User: The target is a Lactobacillaceae protein containing the first C-terminal domain of the rRNA methyltransferase RsmF, and the binder is a nanobody.

Target sequence: EQLELWQAFSQELVGTDLFASADLKLVGDYLYYSPKTWPRLANLRYLRPGLLLGVFKKKRFEPSYTLALALKPSQVKRVLAVSESEWENYVKGNVLTTVSSQKNGWYLLTCQQKGFAFGKKVNQQIKNFFPKALRFY

Starting nanobody: EVQLQASGGGLVQAGGSLRLSCAASRSLSSLLVMGWYRQAPGKQRELVASITINGMKFYPDSVKGRFAISRDNAENTVYLQMNSLKPEDTAVYYCNTMDLAERVFWGQGTQVTVSS

The two are predicted to dock like this:
């Protein structure tokens, strides 16, 4: 059940199997990727105890901030580029408005071609999942 | 956990420069983001710069072009270079970080005072 939620998220976001099932580790509701060898992901050589992929909520998977920073935009099918002003609004905790006609769901948000967070597109809004502890005015 | 030591504050005349340092007790490659914040008396704490593990740097408009964040992985230290300082930059400056478990740690503040 939880594995199916992760598989659905992963298929839509990246479309390829970047995270082999044999290397997945569930600790409570938290899903980690902990492979023997780390050749394929940026900045992974120092991750411990593994890459936090996200958390299972009731009937959904919520991806982590850690995953957003670990992925390269070139590895991701669902990317939304935002301006610096939109980035500033997002890191303050604001919902963004988008005119994109792309499908609803999770996106890696990028600014200046670098990923900085996940956002969930619901129609013309990108709902805010930026870590509350890092939000400031 | 992560210990952060902020330093480099002081008194400077308007138009001057200061460089703040934030030394971390762990490798910067194990920290998702390092940030600099400031808080003036009676005001909310505000972000002035951040740098992510993938090298992304962000600044609010109030300091853009005047402040620059950088890191030195060999020294486990993040710097904030503050140029063209204005009296409104007077505040206590704090650094923070988020580790790979998404836990946040704050350093003690360092006072920056900009006189006219």
């Amino acid at each position: 059940e939880q594995l199916e939620l992760w598989q659905a998220f992963s298929q839509e976001l990246v479309g390829t199997d970047l995270f082999a099932s044999a290397d997945l580790k569930l600790v409570g509701d938290y899903l980690y990727y902990s492979p023997k060898t780390w050749p394929r992901l940026a900045n992974l050589r120092y991750l411990r105890p593994g890459l936090l992929l996200g958390v299972f909520k009731k009937k959904r998977f919520e991806p982590s901030y850690t995953l957003a920073l670990a992925l390269k935009p070139s590895q991701v099918k669902r990317v939304l580029a935002v301006s610096e002003s939109e980035w500033e609004n997002y890191v303050k905790g604001n919902v963004l408005t988008t005119v994109s006609s792309q499908k609803n769901g999770w996106y890696l948000l990028t600014c200046q071609q670098k990923g900085f967070a996940f956002g969930k597109k619901v129609n013309q809004q990108i709902k805010n999942f930026f870590p509350k502890a890092l939000r400031f005015y | 956990e992560v210990q952060l030591q902020a330093s480099g504050g002081g008194l400077v005349q308007a138009g001057g420069s200061l460089r703040l340092s934030c030394a971390a007790s762990r490798s910067l490659s194990s920290l998702l983001v390092m940030g600099w914040y400031r808080q003036a008396p009676g005001k909310q704490r505000e972000l002035v710069a951040s740098i992510t593990i993938n090298g992304m740097k962000f600044y609010p408009d109030s300091v853009k072009g005047r402040f620059a964040i950088s890191r030195d992985n060999a020294e486990n230290t993040v710097y904030l270079q503050m140029n063209s300082l204005k009296p409104e930059d007077t505040a206590v400056y704090y650094c923070n970080t988020m580790d790979l478990a998404e836990r946040v740690f704050w350093g003690q503040g360092t006072q920056v005072t900009v006189s006219s």

Where do they meet?

Expert: The site spans target helices bearing Y65, T66, L69 and W87, strands bearing L52, K114 and F116, and loops around L47 and L134. All structures and binding changes here are computed predictions, not laboratory measurements. Numbering runs sequentially along each chain, without an antibody scheme. Each candidate is compared with the reference, the best design so far.

User: True or false: compared with the starting design, M98Q/E102V changes binding very little.

Expert: False; predicted binding deteriorates sharply. In the reference's CDR3, M98 rests against target Y65, P131 and L134, while E102 hydrogen-bonds to target Y65 and T66. The candidate cannot be placed reliably, so its contacts are unknown. Making a greasy side chain polar and removing hydrogen-bond acceptors could both hurt.

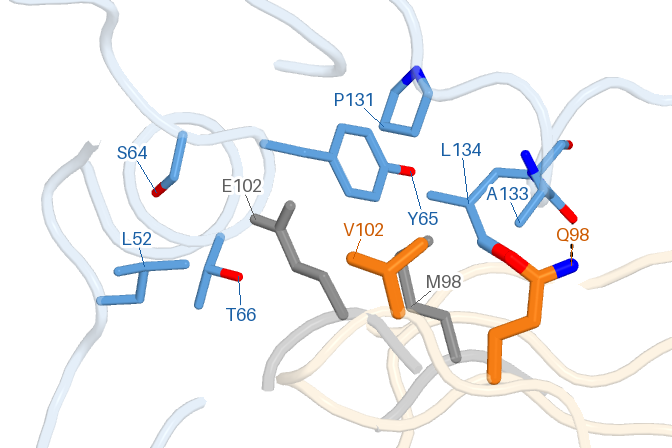
M98Q/E102V near target Y65, T66 and L134, with old side chains gray, new ones orange and target residues blue. Throughout, dashed lines are the polar contacts of just the one model drawn; the discussion ignores those that don't recur across predictions.

User: Predict the outcome of L32K/T52I on complex formation.

Expert: It is predicted to be strongly disfavoured. CDR1's L32 lies against target Y65, T66 and L69, a patch that CDR2's T52 only grazes. No dependable arrangement emerges for the candidate. Burying lysine's charge there may be costly, though isoleucine could contribute too.

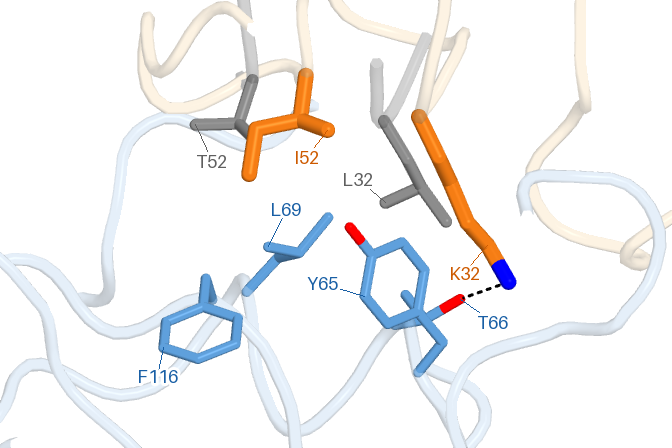
L32K/T52I beside target Y65, T66, L69 and F116.

User: Is complex formation favoured or disfavoured by M56F/V104Q?

Expert: Disfavoured, in the prediction. In CDR2, F56 keeps methionine's contacts with target C111 and K114, adding W87 and Q112 but losing F116. In CDR3, Q104 gives up most of valine's contact with target A133. Either the rigid ring or the polar glutamine could be responsible.

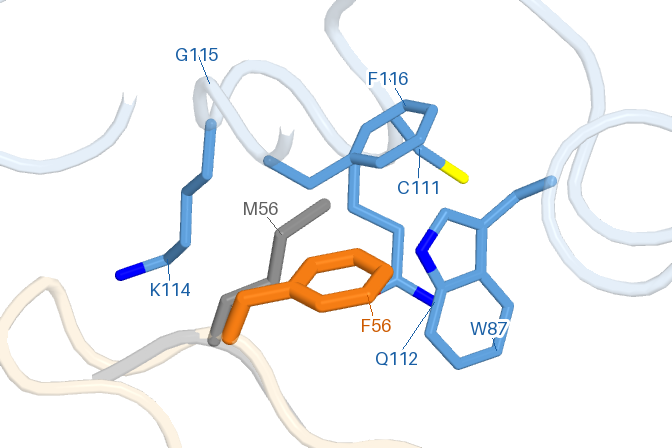
M56F among target W87, C111, Q112, K114 and F116.

User: Does L32Y/M56R render the nanobody less effective at binding?

Expert: Yes, it is modelled as less effective. Binder Y32 exchanges target Y65 for Y46 and L51. Binder R56 hydrogen-bonds to the target backbone at L71 and G115 but abandons C111 and F116, so the new bonds may not repay the lost hydrophobic packing.

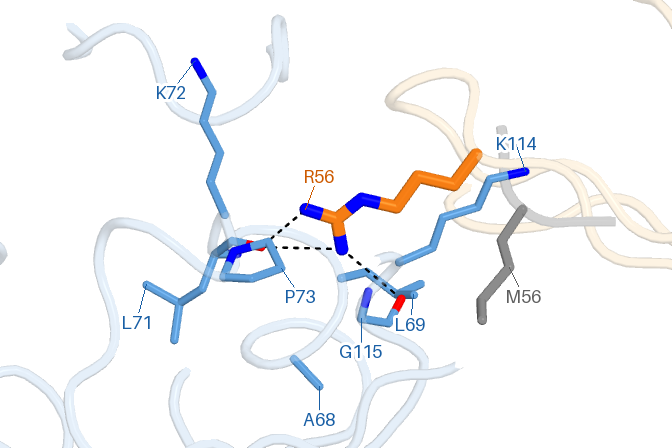
M56R near target L71, K114 and G115.

User: True or false: compared with the reference, F58R/L100M changes binding very little.

Expert: False; predicted binding improves, and this becomes the reference. CDR2's R58 retains phenylalanine's contact with target W87, adds V91 and F136, and hydrogen-bonds to the L134 backbone. In CDR3, L100 meets target L47 and T66, whereas M100 lies against G50 and L51 and pairs backbones with L52. Both long, flexible side chains seem to reach more surface, but their contributions cannot be separated.

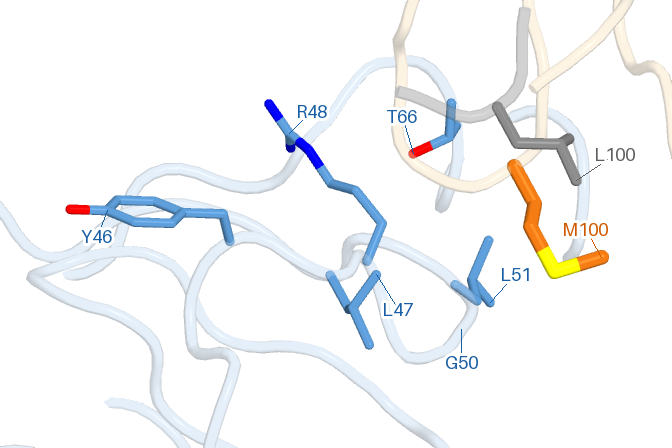
L100M near target L47, G50, L51 and T66.

User: What does I53W/R58Y/E102N do to complex formation?

Expert: Formation is expected to be disfavoured. CDR2's W53 engages target A42, L44 and L69, where isoleucine only brushes L69. However, binder Y58 and N102 lose the hydrogen bonds to the target backbone at L134 and Y65, respectively, while keeping their packing. Those losses may outweigh tryptophan's gains.

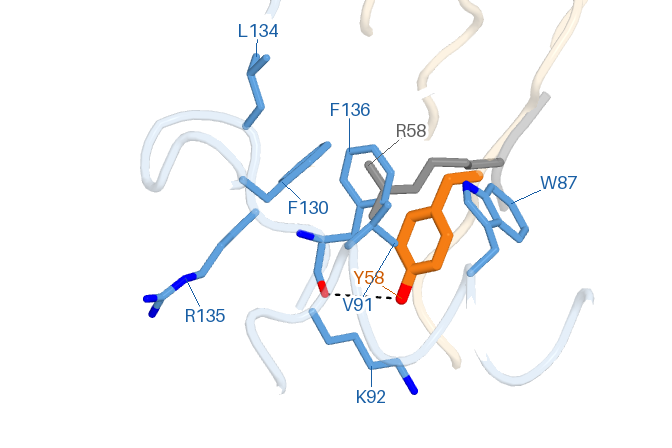
R58Y beside target W87, V91, L134 and F136.

User: Is the complex favoured or disfavoured by T52M/M100L/E102I?

Expert: It is computed to be disfavoured, and the nanobody shifts position. Binder residue 52 moves from target L69 to Y65 and L134. Binder L100 and I102 lose their predecessors' hydrogen bonds to target L52 and Y65 and hardly reach the surface, suggesting that this stretch of CDR3 is an anchor.

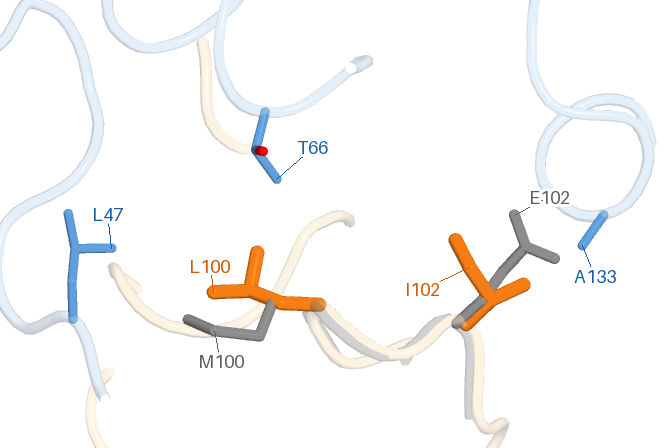
M100L/E102I near target L47, T66 and A133, with the old binder overlaid on the new pose.

User: Does L32N/I53W/R58E make binding less effective?

Expert: Yes, far less, by prediction. Binder N32 replaces leucine's packing on target T66 and L69 with a hydrogen bond to T66, while binder W53 gains packing on L69 and A70. Binder E58 stays against target W87, V91 and F136 but loses the L134 backbone bond. Its negative charge may also sit badly near target E88.

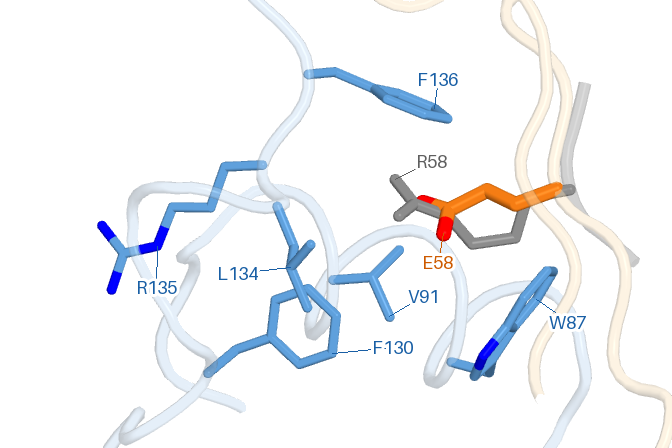
R58E among target W87, V91, L134 and F136.

User: True or false: M56L/M98L leaves binding much like the reference's.

Expert: False; modelled binding improves, and both substitutions carry forward. Binder L56 keeps target W87, K114 and F116 and adds Q112, while binder L98 preserves contact with target Y65 and L134. Leucine is as greasy as methionine but less flexible, so it may cost less to hold in place.

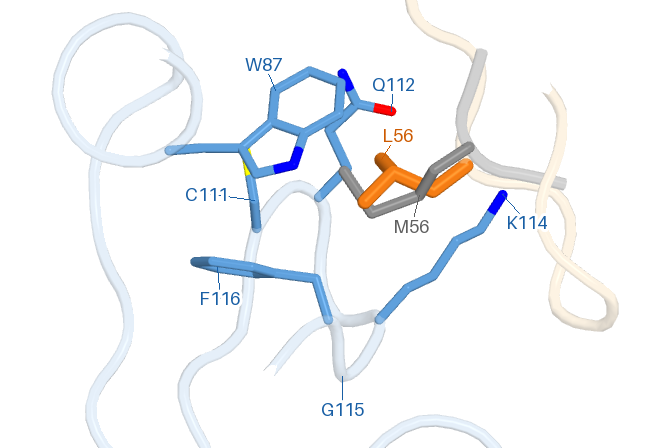
M56L beside target W87, Q112, K114 and F116.

User: Predict the effect of R26K/Y59P on complex formation.

Expert: The prediction strongly disfavours it. CDR1's K26 loses arginine's contact with target Y46, and CDR2's residue 59 only skims target E88 either way. These contacts hardly explain so large a drop. Proline restricts the backbone and removes its hydrogen-bond donor, so it may distort the strand beside binder R58.

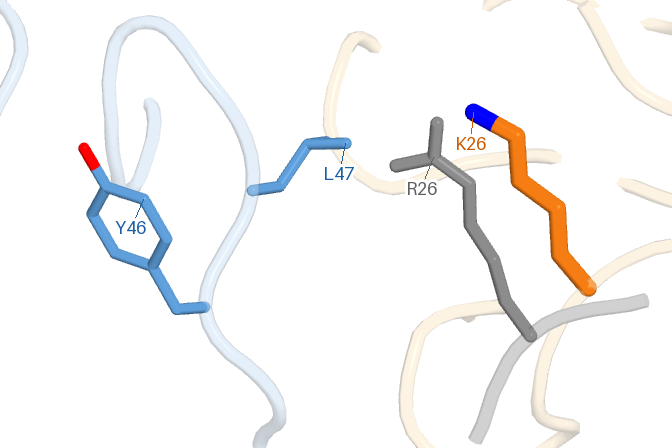
R26K near target Y46 and L47.

User: Is complex formation favoured or disfavoured by L32V/L98N?

Expert: Disfavoured, as modelled. Binder V32 still meets target T66 and L69, but binder N98 loses target Y65 and nearly all contact with L134. A small polar amide probably suits that hydrophobic patch poorly, although the shorter valine may share the blame.

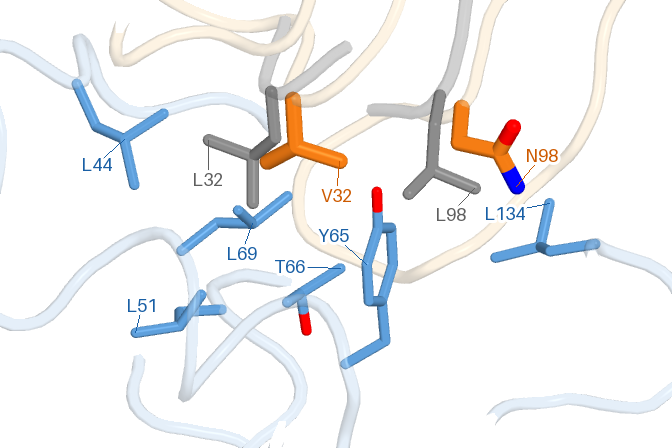
L32V/L98N beside target Y65, T66, L69 and L134.

User: Does R26W/K57L render the binder less effective?

Expert: No; it is predicted to be about equally effective, so the reference stays. Binder residue 26 trades target Y46 for L47, and CDR2's residue 57 remains at the fringe of target W87. Extra hydrophobicity at these edges appears to offer little.

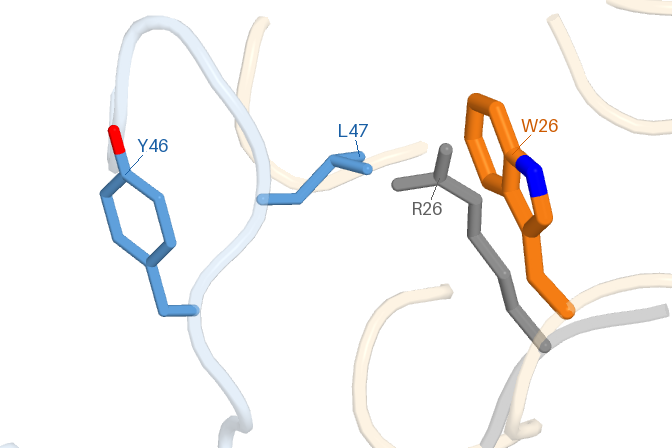
R26W beside target Y46 and L47.

User: True or false: R26Q/Y59K changes binding very little.

Expert: True, according to the prediction, and the reference is unchanged. Binder Q26 lets go of target Y46, and binder K59 loses tyrosine's faint contact with target E88. Both contacts look dispensable, which points towards proline as the trouble in R26K/Y59P.

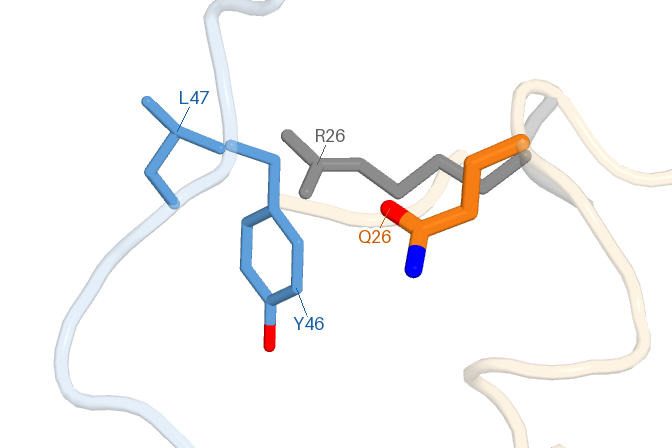
R26Q near target Y46 and L47.

User: What is the expected outcome of L56F/A101S for the complex?

Expert: Formation is predicted to be heavily disfavoured. Binder F56 gains target C111 but loses Q112 and F116. CDR3's S101 loses alanine's contact with target P49, and neighbouring M100 withdraws from target W38 and G50. The fit may therefore suffer in both loops.

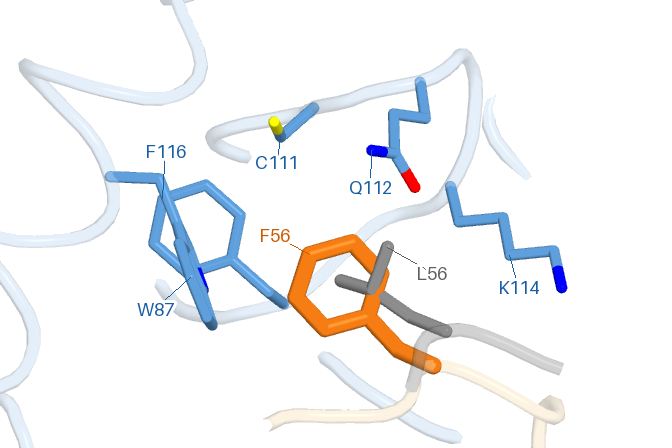
L56F among target W87, C111, Q112, K114 and F116.

User: Does R26W/E102I favour or disfavour complex formation?

Expert: It greatly disfavours it in the prediction. Binder W26 has no stable partner. Binder I102 loses glutamate's packing on target L52 and T66 and its hydrogen bond to the Y65 backbone. Since R26W is tolerated alongside K57L, E102I is the likelier cause.

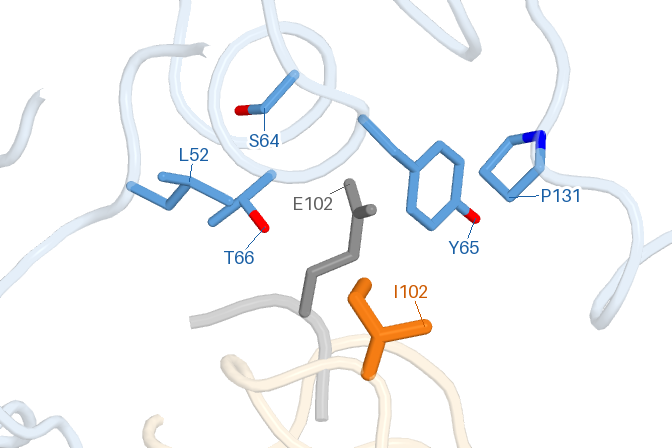
E102I near target L52, Y65 and T66.

User: Does L32M/I53N/L98I make the nanobody less effective at binding?

Expert: No, it is predicted to be more effective and becomes the reference. Binder M32 extends beyond target T66 and L69 to L44 and A70. Where isoleucine scarcely reaches, binder N53 settles against target L44 and L69 and hydrogen-bonds to the L69 backbone. Binder I98 keeps target L134 and swaps Y65 for F136. Binder S29 also pairs backbones with target R45. Together, these changes plausibly give a closer fit around the helix.

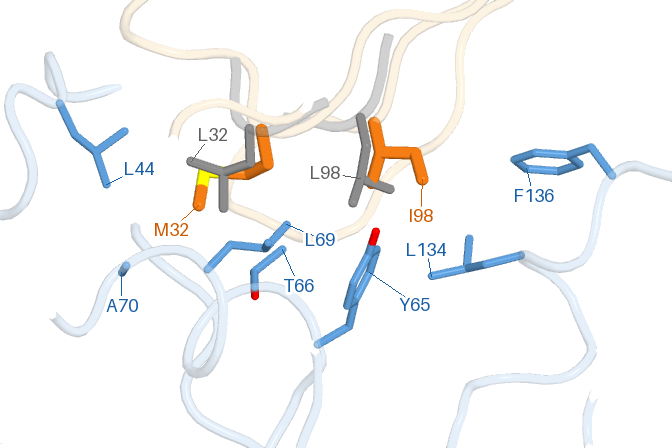
L32M/L98I with target L44, L69, A70, L134 and F136.

User: True or false: against this reference, N54V/L56F changes binding very little.

Expert: False; computed binding deteriorates. CDR2's V54 keeps the backbone's hydrogen bond to target K114, but cannot replace asparagine's side-chain bond to the G115 backbone. Binder F56 exchanges target Q112 for C111, and binder R58 loses a salt bridge with target E88. The missing amide and bulkier ring may both unsettle CDR2.

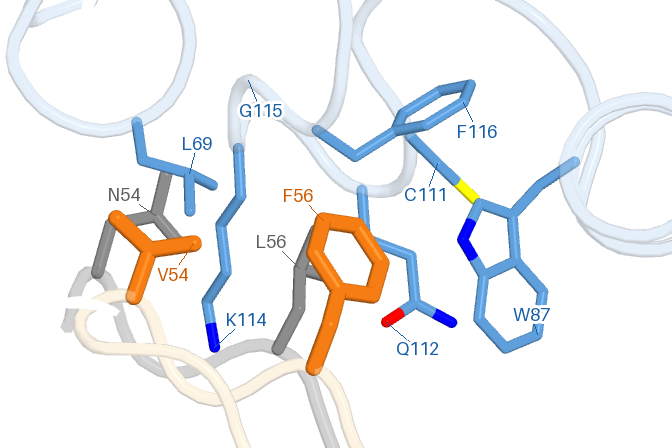
N54V/L56F near target W87, K114, G115 and F116.

User: Predict the outcome of M32L/N96V/E102D on complex formation.

Expert: It is predicted to be disfavoured. Binder L32 no longer reaches target A70, and CDR3's V96 loses a marginal contact with target F136. Binder D102 keeps the charge but loses target L134 and the Y65 backbone bond, suggesting that glutamate's length matters.

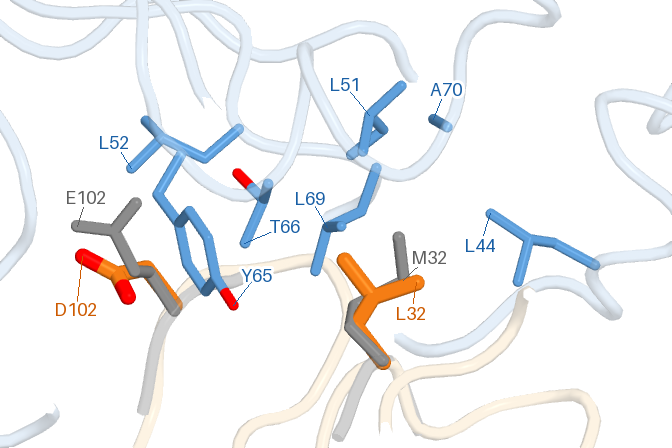
M32L/E102D beside target L52, Y65, T66, L69 and A70.

User: Which design is best overall?

Expert: The one carrying L32M/I53N/M56L/F58R/M98I/L100M, which is predicted to bind far better than the start, with a confidently modelled interface.

Its sequence: EVQLQASGGGLVQAGGSLRLSCAASRSLSSLMVMGWYRQAPGKQRELVASITNNGLKRYPDSVKGRFAISRDNAENTVYLQMNSLKPEDTAVYYCNTIDMAERVFWGQGTQVTVSS

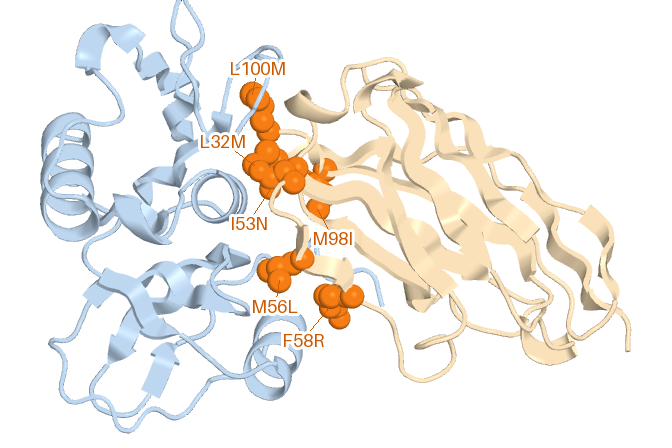
The whole final complex, with the target pale blue, the binder pale orange and side chains that differ from the start as orange spheres.

User: What does this target want from a binder?

Expert: Substitutions come in groups here, so individual preferences are inferences. The predictions favour nonaromatic hydrophobic side chains at the main packing positions: binder M32 against target L44, L69 and A70; binder L56 against target W87 and F116; isoleucine or leucine at binder 98 against target L134; and binder M100 against target G50 and L51.

They also favour polar groups with the right reach. Binder N53, N54 and E102 hydrogen-bond to the target backbone at L69, G115 and Y65, respectively. Binder R58 combines packing on target W87 and V91 with a salt bridge to E88. Binder positions 26, 57 and 59 appear more permissive.

The predictions argue against lysine, asparagine or tyrosine at binder 32, phenylalanine or arginine at 56, an acid at 58, proline at 59 and polar amides at 98. They consistently favour keeping binder E102: every candidate that replaces it fares worse, even with aspartate.